Shaping a nanobody against a helical face of acylphosphatase

A helical surface rich in alanine and glycine is hard to grip, because such small residues give a binder little to wrap around and no side chains to hydrogen-bond with. This site on a Chitinophagaceae acylphosphatase mixes them with larger hydrophobic residues and charged lysine, aspartate and glutamate. A nanobody must cover the nonpolar surface while leaving the charges either paired or in water.

The target sequence is: MPTQEWTISGRVQGVFYRASARQKAETLGLTGWVKNLPDGSVRLRATGPDGALAAMEAWCKVGPPGARVTEMQAQMLPEEQFDGFQIIR

The starting nanobody is: EVQLVESGGGLVQAGGSLRLSCVASGITIRKNIMAWYRQPPGNERDWVATIFRGLTFYADSVKGRFTVSRDNAKNTLYLQMNSLEPEDTATYYCWDADKNIWGQGTLVTVSS

Predicted starting complex, target first:
Amino acid sequence: MPTQEWTISGRVQGVFYRASARQKAETLGLTGWVKNLPDGSVRLRATGPDGALAAMEAWCKVGPPGARVTEMQAQMLPEEQFDGFQIIR
Amino acid sequence: EVQLVESGGGLVQAGGSLRLSCVASGITIRKNIMAWYRQPPGNERDWVATIFRGLTFYADSVKGRFTVSRDNAKNTLYLQMNSLEPEDTATYYCWDADKNIWGQGTLVTVSS
């Protein structure tokens, strides 16, 4: 199954972005992680089928109600396996 | 009581066009991640397209030929399929990713 990474910029920290992303990823059956970066962005890496990754990408561009996403970078990565979906530091 | 009902499938010649509809009842789809999948005969279900708040995403095999859209007033998801090829023959399903609800499908057959 493919692995994809997103880096999401804007007002995305302190707005429950990571918790909401984990909940969405779990609903979509994705494994991976999400973390805050020191520059104020959020990074998310997920493994799963193409359709679930597309749904996750769509969600990431909007985020939870308190978020304001201004930019998102996406890249395909070599396949990586994860145990569930975790918020990491 | 929550349902997604696809319609608009049928037999069409290669090169033709078809528009599928997916009417939702018991839920409002405006804020949900919605998708189209297809299952070719004897194969697994493949992702086709996703729409969320005006953002659209497509599988490589359908880019440039298919367009996903929705009409929020009618609570309806659409898939416009142009330049159809025999390999597009499948049962097409709509999916509400937030509720994990599938429709029952509509058959599209593309003949040469």

Residues are numbered sequentially along each chain, with no antibody numbering scheme. All structures and outcomes here are model predictions, and none has been checked by experiment.

At the start, the binder's CDR1 residue I33 meets target A55, and its framework residue W47 covers target D50, G51 and A54. CDR2 lies along that same helix, while CDR3 reaches target K24. Each step mutates the running best and is compared with it.

The first step is F57I in CDR2, where the phenylalanine rests on target E57 and A58. Predicted affinity rises, and this becomes the running best. Isoleucine keeps those contacts and adds target A54, so a compact, branched side chain seems to fit this shallow surface better than a ring.

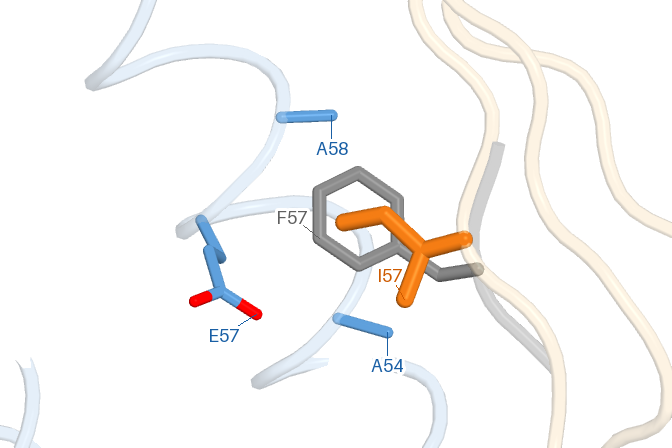
F57I beside target A54, E57 and A58, with the old side chain in gray, the new one in orange and target residues in blue. The close-ups each come from a single predicted structure, whose polar contacts are dashed; the description keeps to bonds found in a majority of the models.

Next, F52V replaces a CDR2 ring that lies against target A58, W59 and V62. The change is predicted to impair binding severely, and F52 stays. The model cannot place the variant reliably; in this setting, valine may leave too much of the hydrophobic patch uncovered.

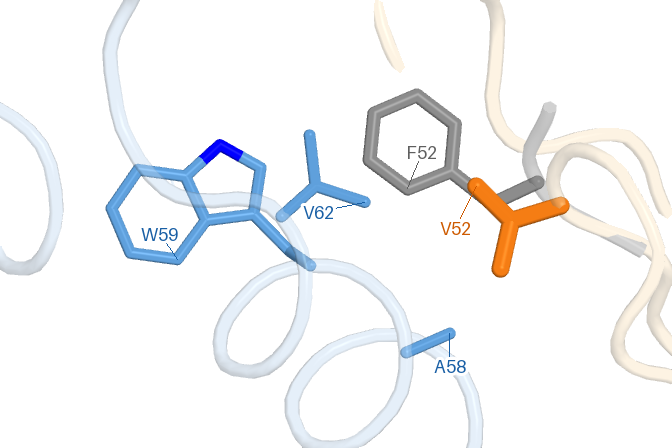
F52V with target A58, W59 and V62.

T50D alters a CDR2 threonine that only grazes target A54, A55 and A58. By the model, this variant is far less likely to bind, and it has no dependable pose. Aspartate would probably be stripped of water among the alanines, with no positive partner to compensate.

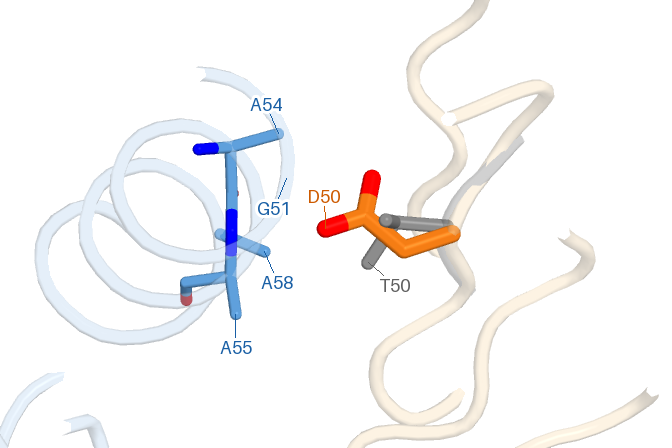
T50D, overlaid on the earlier design's pose, near target G51, A54, A55 and A58.

L55Y changes a CDR2 leucine that leans on target K61. The model predicts improved binding, so Y55 joins I57 in the running best. Tyrosine retains the lysine contact, spreads onto target E57 and A58, and hydrogen-bonds to that glutamate. Either the broader ring or its hydroxyl could be responsible.

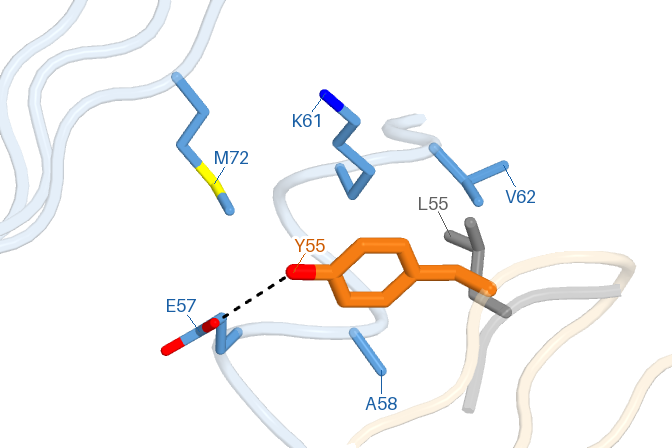
L55Y among target E57, A58, K61, V62 and M72.

I33V/A97I combines mutations in two loops. Binder I33 now touches target K24 and A55, while A97 in CDR3 brushes target T27 and L28. Predicted affinity falls sharply, and the pair is dropped. Valine keeps only target A55, and the new isoleucine just skims target L28 and A55. Lost reach at 33 or awkward bulk at 97 could be the cause, but the two cannot be separated here.

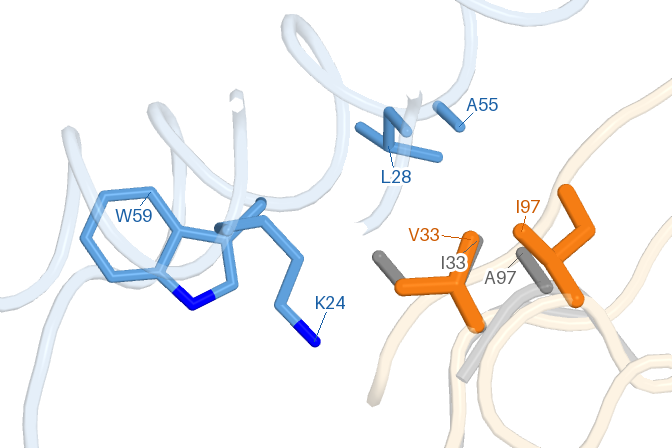
I33V/A97I with target K24, L28, A55 and W59.

D98G removes the CDR3 aspartate that forms a salt bridge with target K24. A large loss of binding is predicted, so D98 remains. Glycine makes no lasting contact with the target. The charge pair probably anchors this loop, although glycine may also loosen its backbone.

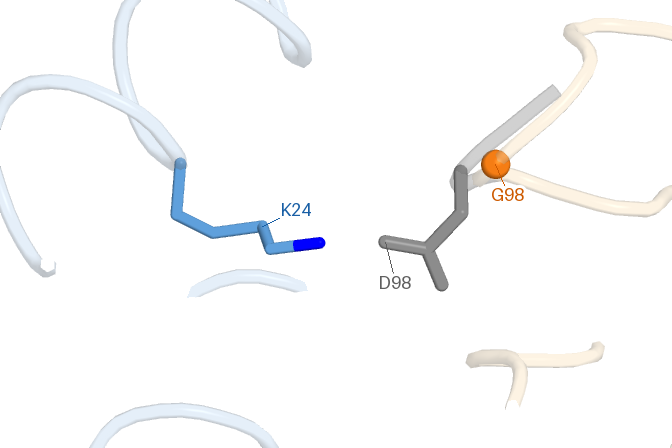
D98G opposite target K24.

A97M lengthens the alanine that lightly touches target T27 and L28. Predicted affinity falls, and alanine is kept. Methionine does settle against target L28 and A55, so the contacts alone do not explain the loss. Confining its flexible chain may cost more than the packing returns.

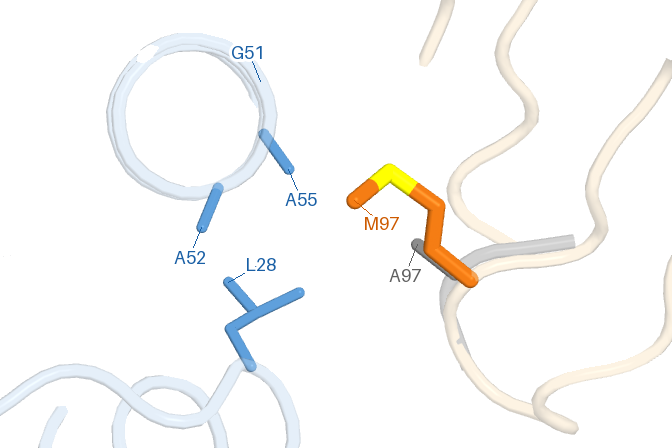
A97M near target L28, G51, A52 and A55.

Y55W replaces the tyrosine that hydrogen-bonds to target E57 and lies against E57, A58 and K61. The variant is less likely to bind, by the model, and is set aside. Tryptophan touches only target K61, suggesting that the larger ring cannot sit as close to the helix.

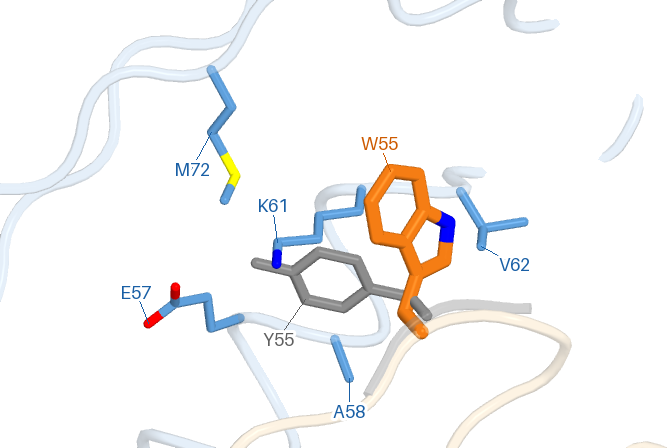
Y55W with target E57, A58, K61, V62 and M72.

I33L swaps the isoleucine touching target K24 and A55 for its isomer. This is predicted to impair binding, and I33 stays. Leucine keeps target A55 but loses K24. With size and hydrophobicity nearly unchanged, the position of the branch appears to matter.

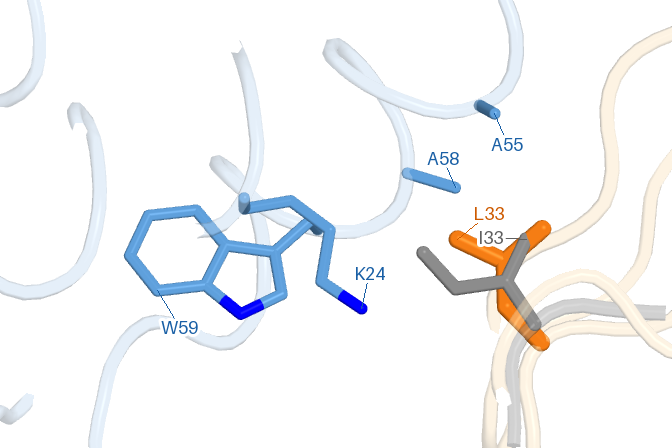
I33L beside target K24, A55, A58 and W59.

Y55F removes the hydroxyl from the tyrosine that contacts target E57, A58 and K61 and hydrogen-bonds to the glutamate. Predicted affinity is essentially unchanged, and the running best retains tyrosine. Phenylalanine rests on target K61 and V62 instead. The hydrogen bond thus looks dispensable, and a six-membered aromatic ring may be what counts.

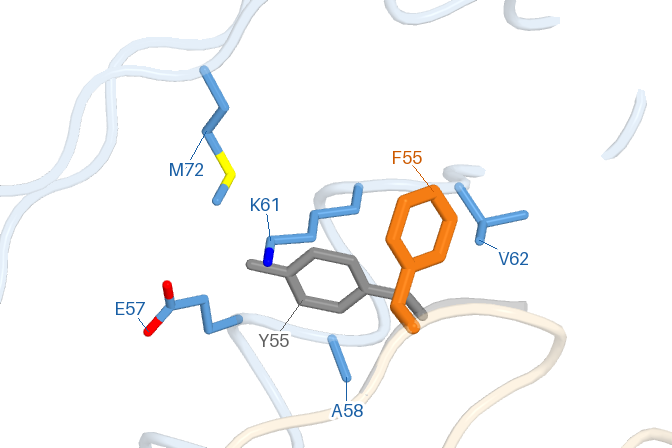
Y55F among target E57, A58, K61, V62 and M72.

T50R/D98N changes both the threonine skimming target A54, A55 and A58 and the aspartate paired with target K24. The model finds binding much less likely and settles on no trustworthy complex, so neither is kept. Arginine would bring bulk and charge to the alanines, while asparagine cannot form a salt bridge. Either might be enough.

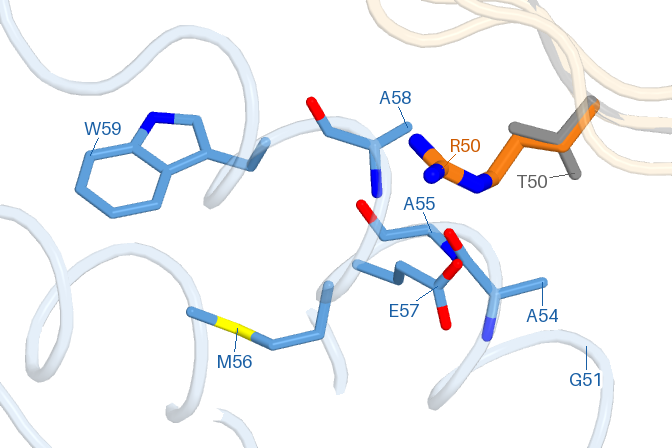
T50R from the double mutant, overlaid on the earlier design's pose, with target G51 and A54 through W59.

I57Y replaces the isoleucine seated on target A54, E57 and A58. Predicted affinity drops steeply, leaving I57 in place. Tyrosine keeps all those neighbors and even hydrogen-bonds to target K61, so the contacts do not account for the drop. Together with the starting phenylalanine, it suggests that rings fit poorly here.

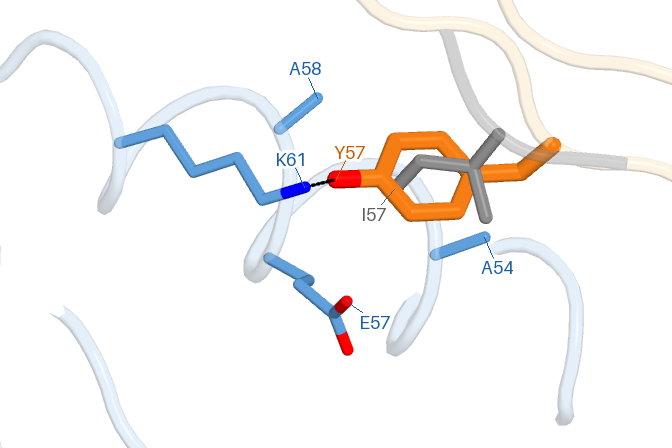
I57Y with target A54, E57, A58 and K61.

F52W enlarges the ring covering target A58, W59 and V62. Weaker binding is predicted, and the mutation is discarded. Tryptophan touches the same residues, so its extra bulk finds no new partner and may simply crowd the interface.

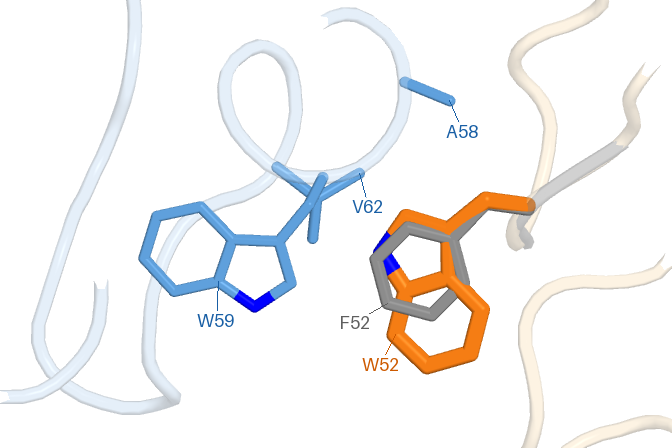
F52W against target A58, W59 and V62.

T50I puts a hydrophobic side chain in place of the threonine grazing target A54, A55 and A58. Predicted affinity falls, so threonine stays. Isoleucine makes firmer contact with target A54 and A55, yet that does not pay. Charge cannot be the only hazard here, and space may also be tight.

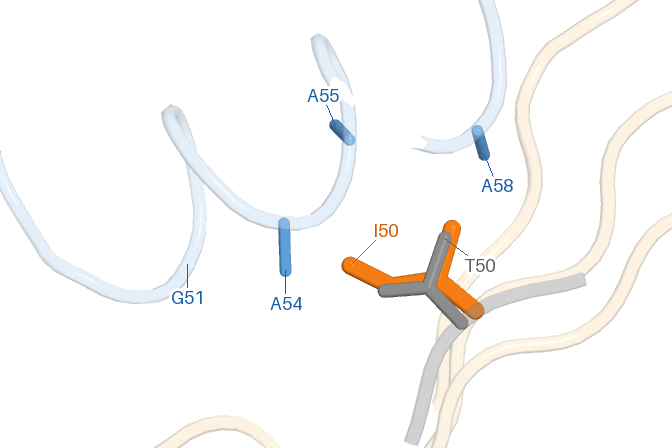
T50I near target G51, A54, A55 and A58.

F52G removes the entire side chain from its place against target A58, W59 and V62. Predicted binding holds about level, and the running best is unchanged. Glycine scarcely reaches target A58, but its neighbors rearrange. Binder I33 gains target A58 and W59 while releasing K24, binder Y55 gains target M72, and binder I57 loses target A58. This repacking plausibly makes up for the missing ring.

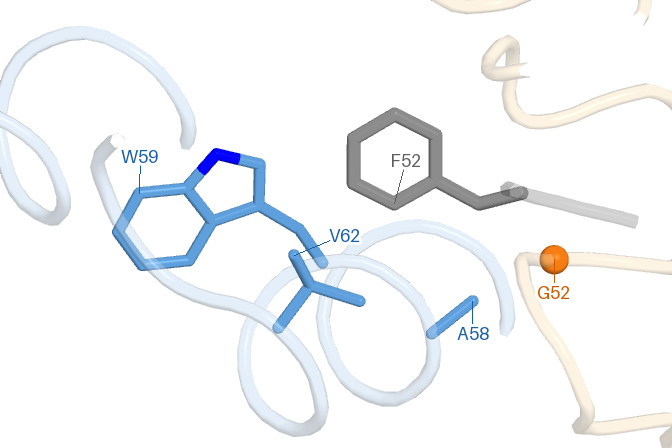
F52G with target A58, W59 and V62.

F52A leaves a methyl group where the ring meets target A58, W59 and V62. By the model, this variant is less likely to bind, and it is not kept. Alanine touches target A58. Binder I33 trades target K24 for W59, and binder Y55 gains target M72, but binder R53 loses target V62. The compensation may be less complete than with glycine; size alone does not order these results.

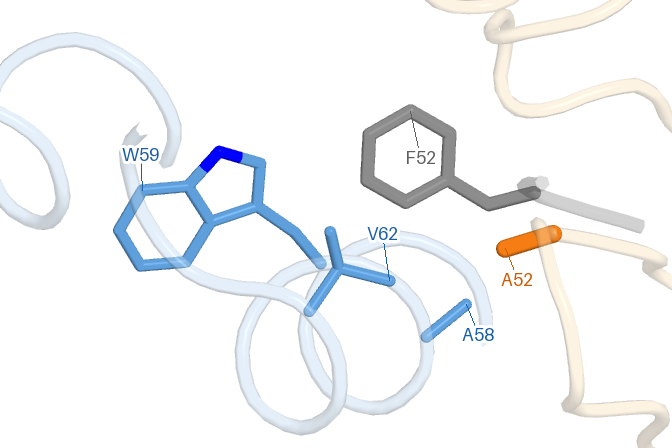
F52A beside target A58, W59 and V62.

I57Q puts an amide in place of the isoleucine on target A54, E57 and A58. It is predicted to impair binding greatly and is dropped. Glutamine keeps target A54 and E57 and hydrogen-bonds to the glutamate, but loses A58. As with tyrosine here, a new hydrogen bond seems a poor substitute for compact hydrophobic packing.

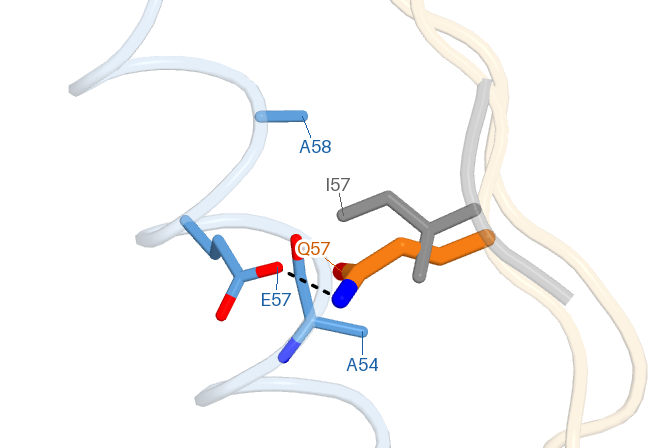
I57Q with target A54, E57 and A58.

K31N/F52V changes a CDR1 lysine with no stable target contact, along with the ring on target A58, W59 and V62. Predicted affinity rises, and both enter the running best. N31 also stays clear of the target, while V52 touches target A58 and V62. Binder I33 moves from target K24 onto A58 and W59, binder Y55 gains target M72, and binder I57 releases target A58.

Valine may hold part of the patch while letting I33 fill the rest. Yet F52V alone was predicted to be very harmful when the binder still had L55. The difference could come from N31, Y55 or both, so neither new mutation can take sole credit.

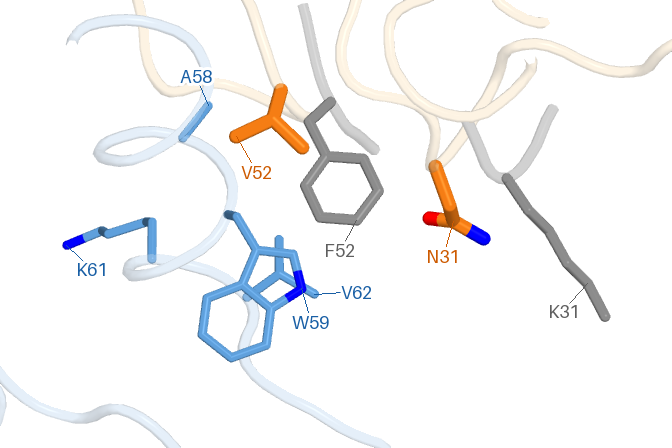
K31N/F52V with target A58, W59, K61 and V62.

Y55R replaces the tyrosine that now lies against target E57, K61 and M72 and hydrogen-bonds to the glutamate. Predicted affinity plunges, and Y55 stays. The model gives no reliable placement. Arginine could in principle pair with target E57, but it lacks the ring and brings positive charge close to target K61.

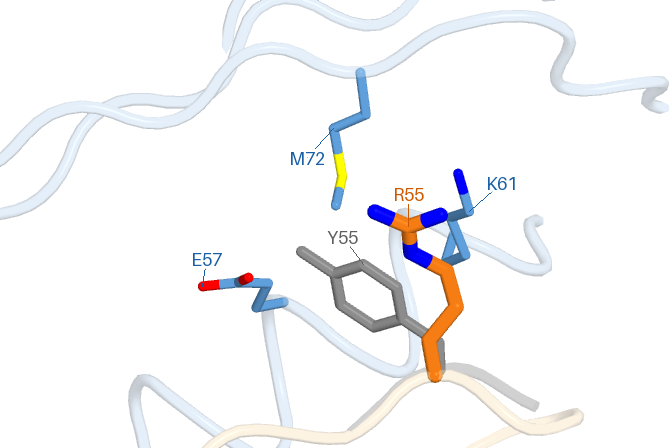
Y55R, overlaid on the earlier design's pose, near target E57, K61 and M72.

The best design overall is K31N/F52V/L55Y/F57I. It has a confidently modelled interface and is predicted to bind far better than the starting nanobody.

Its sequence is: EVQLVESGGGLVQAGGSLRLSCVASGITIRNNIMAWYRQPPGNERDWVATIVRGYTIYADSVKGRFTVSRDNAKNTLYLQMNSLEPEDTATYYCWDADKNIWGQGTLVTVSS

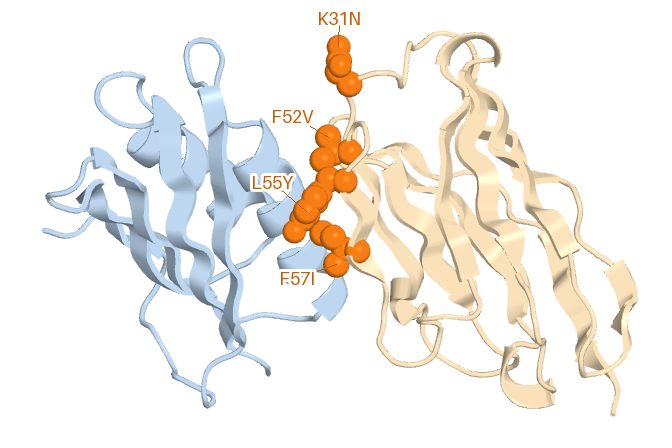
The final complex, with the target in pale blue, the binder in pale orange and side chains that differ from the start as orange spheres.

For this target, the predictions favor compact hydrophobic side chains along the helix: binder I33 on target A55, A58 and W59, binder I57 on target A54 and E57, and binder V52 on target A58 and V62, though that valine is favored only in the company of N31 and Y55. Binder W47 covers target D50, G51 and A54, and binder R53 touches target V62, but neither was varied. Toward the edges, the model prefers tyrosine or phenylalanine at binder position 55, beside target K61, and aspartate at 98 to pair with target K24.

The predictions also favor keeping binder T50 and A97 small. They argue against charge at 50, tryptophan at 52 or 55, arginine at 55, leucine at 33, and rings or glutamine at 57. On this surface, added contacts and hydrogen bonds are an unreliable guide to predicted affinity, and a side chain is best judged by how it fits among its neighbors.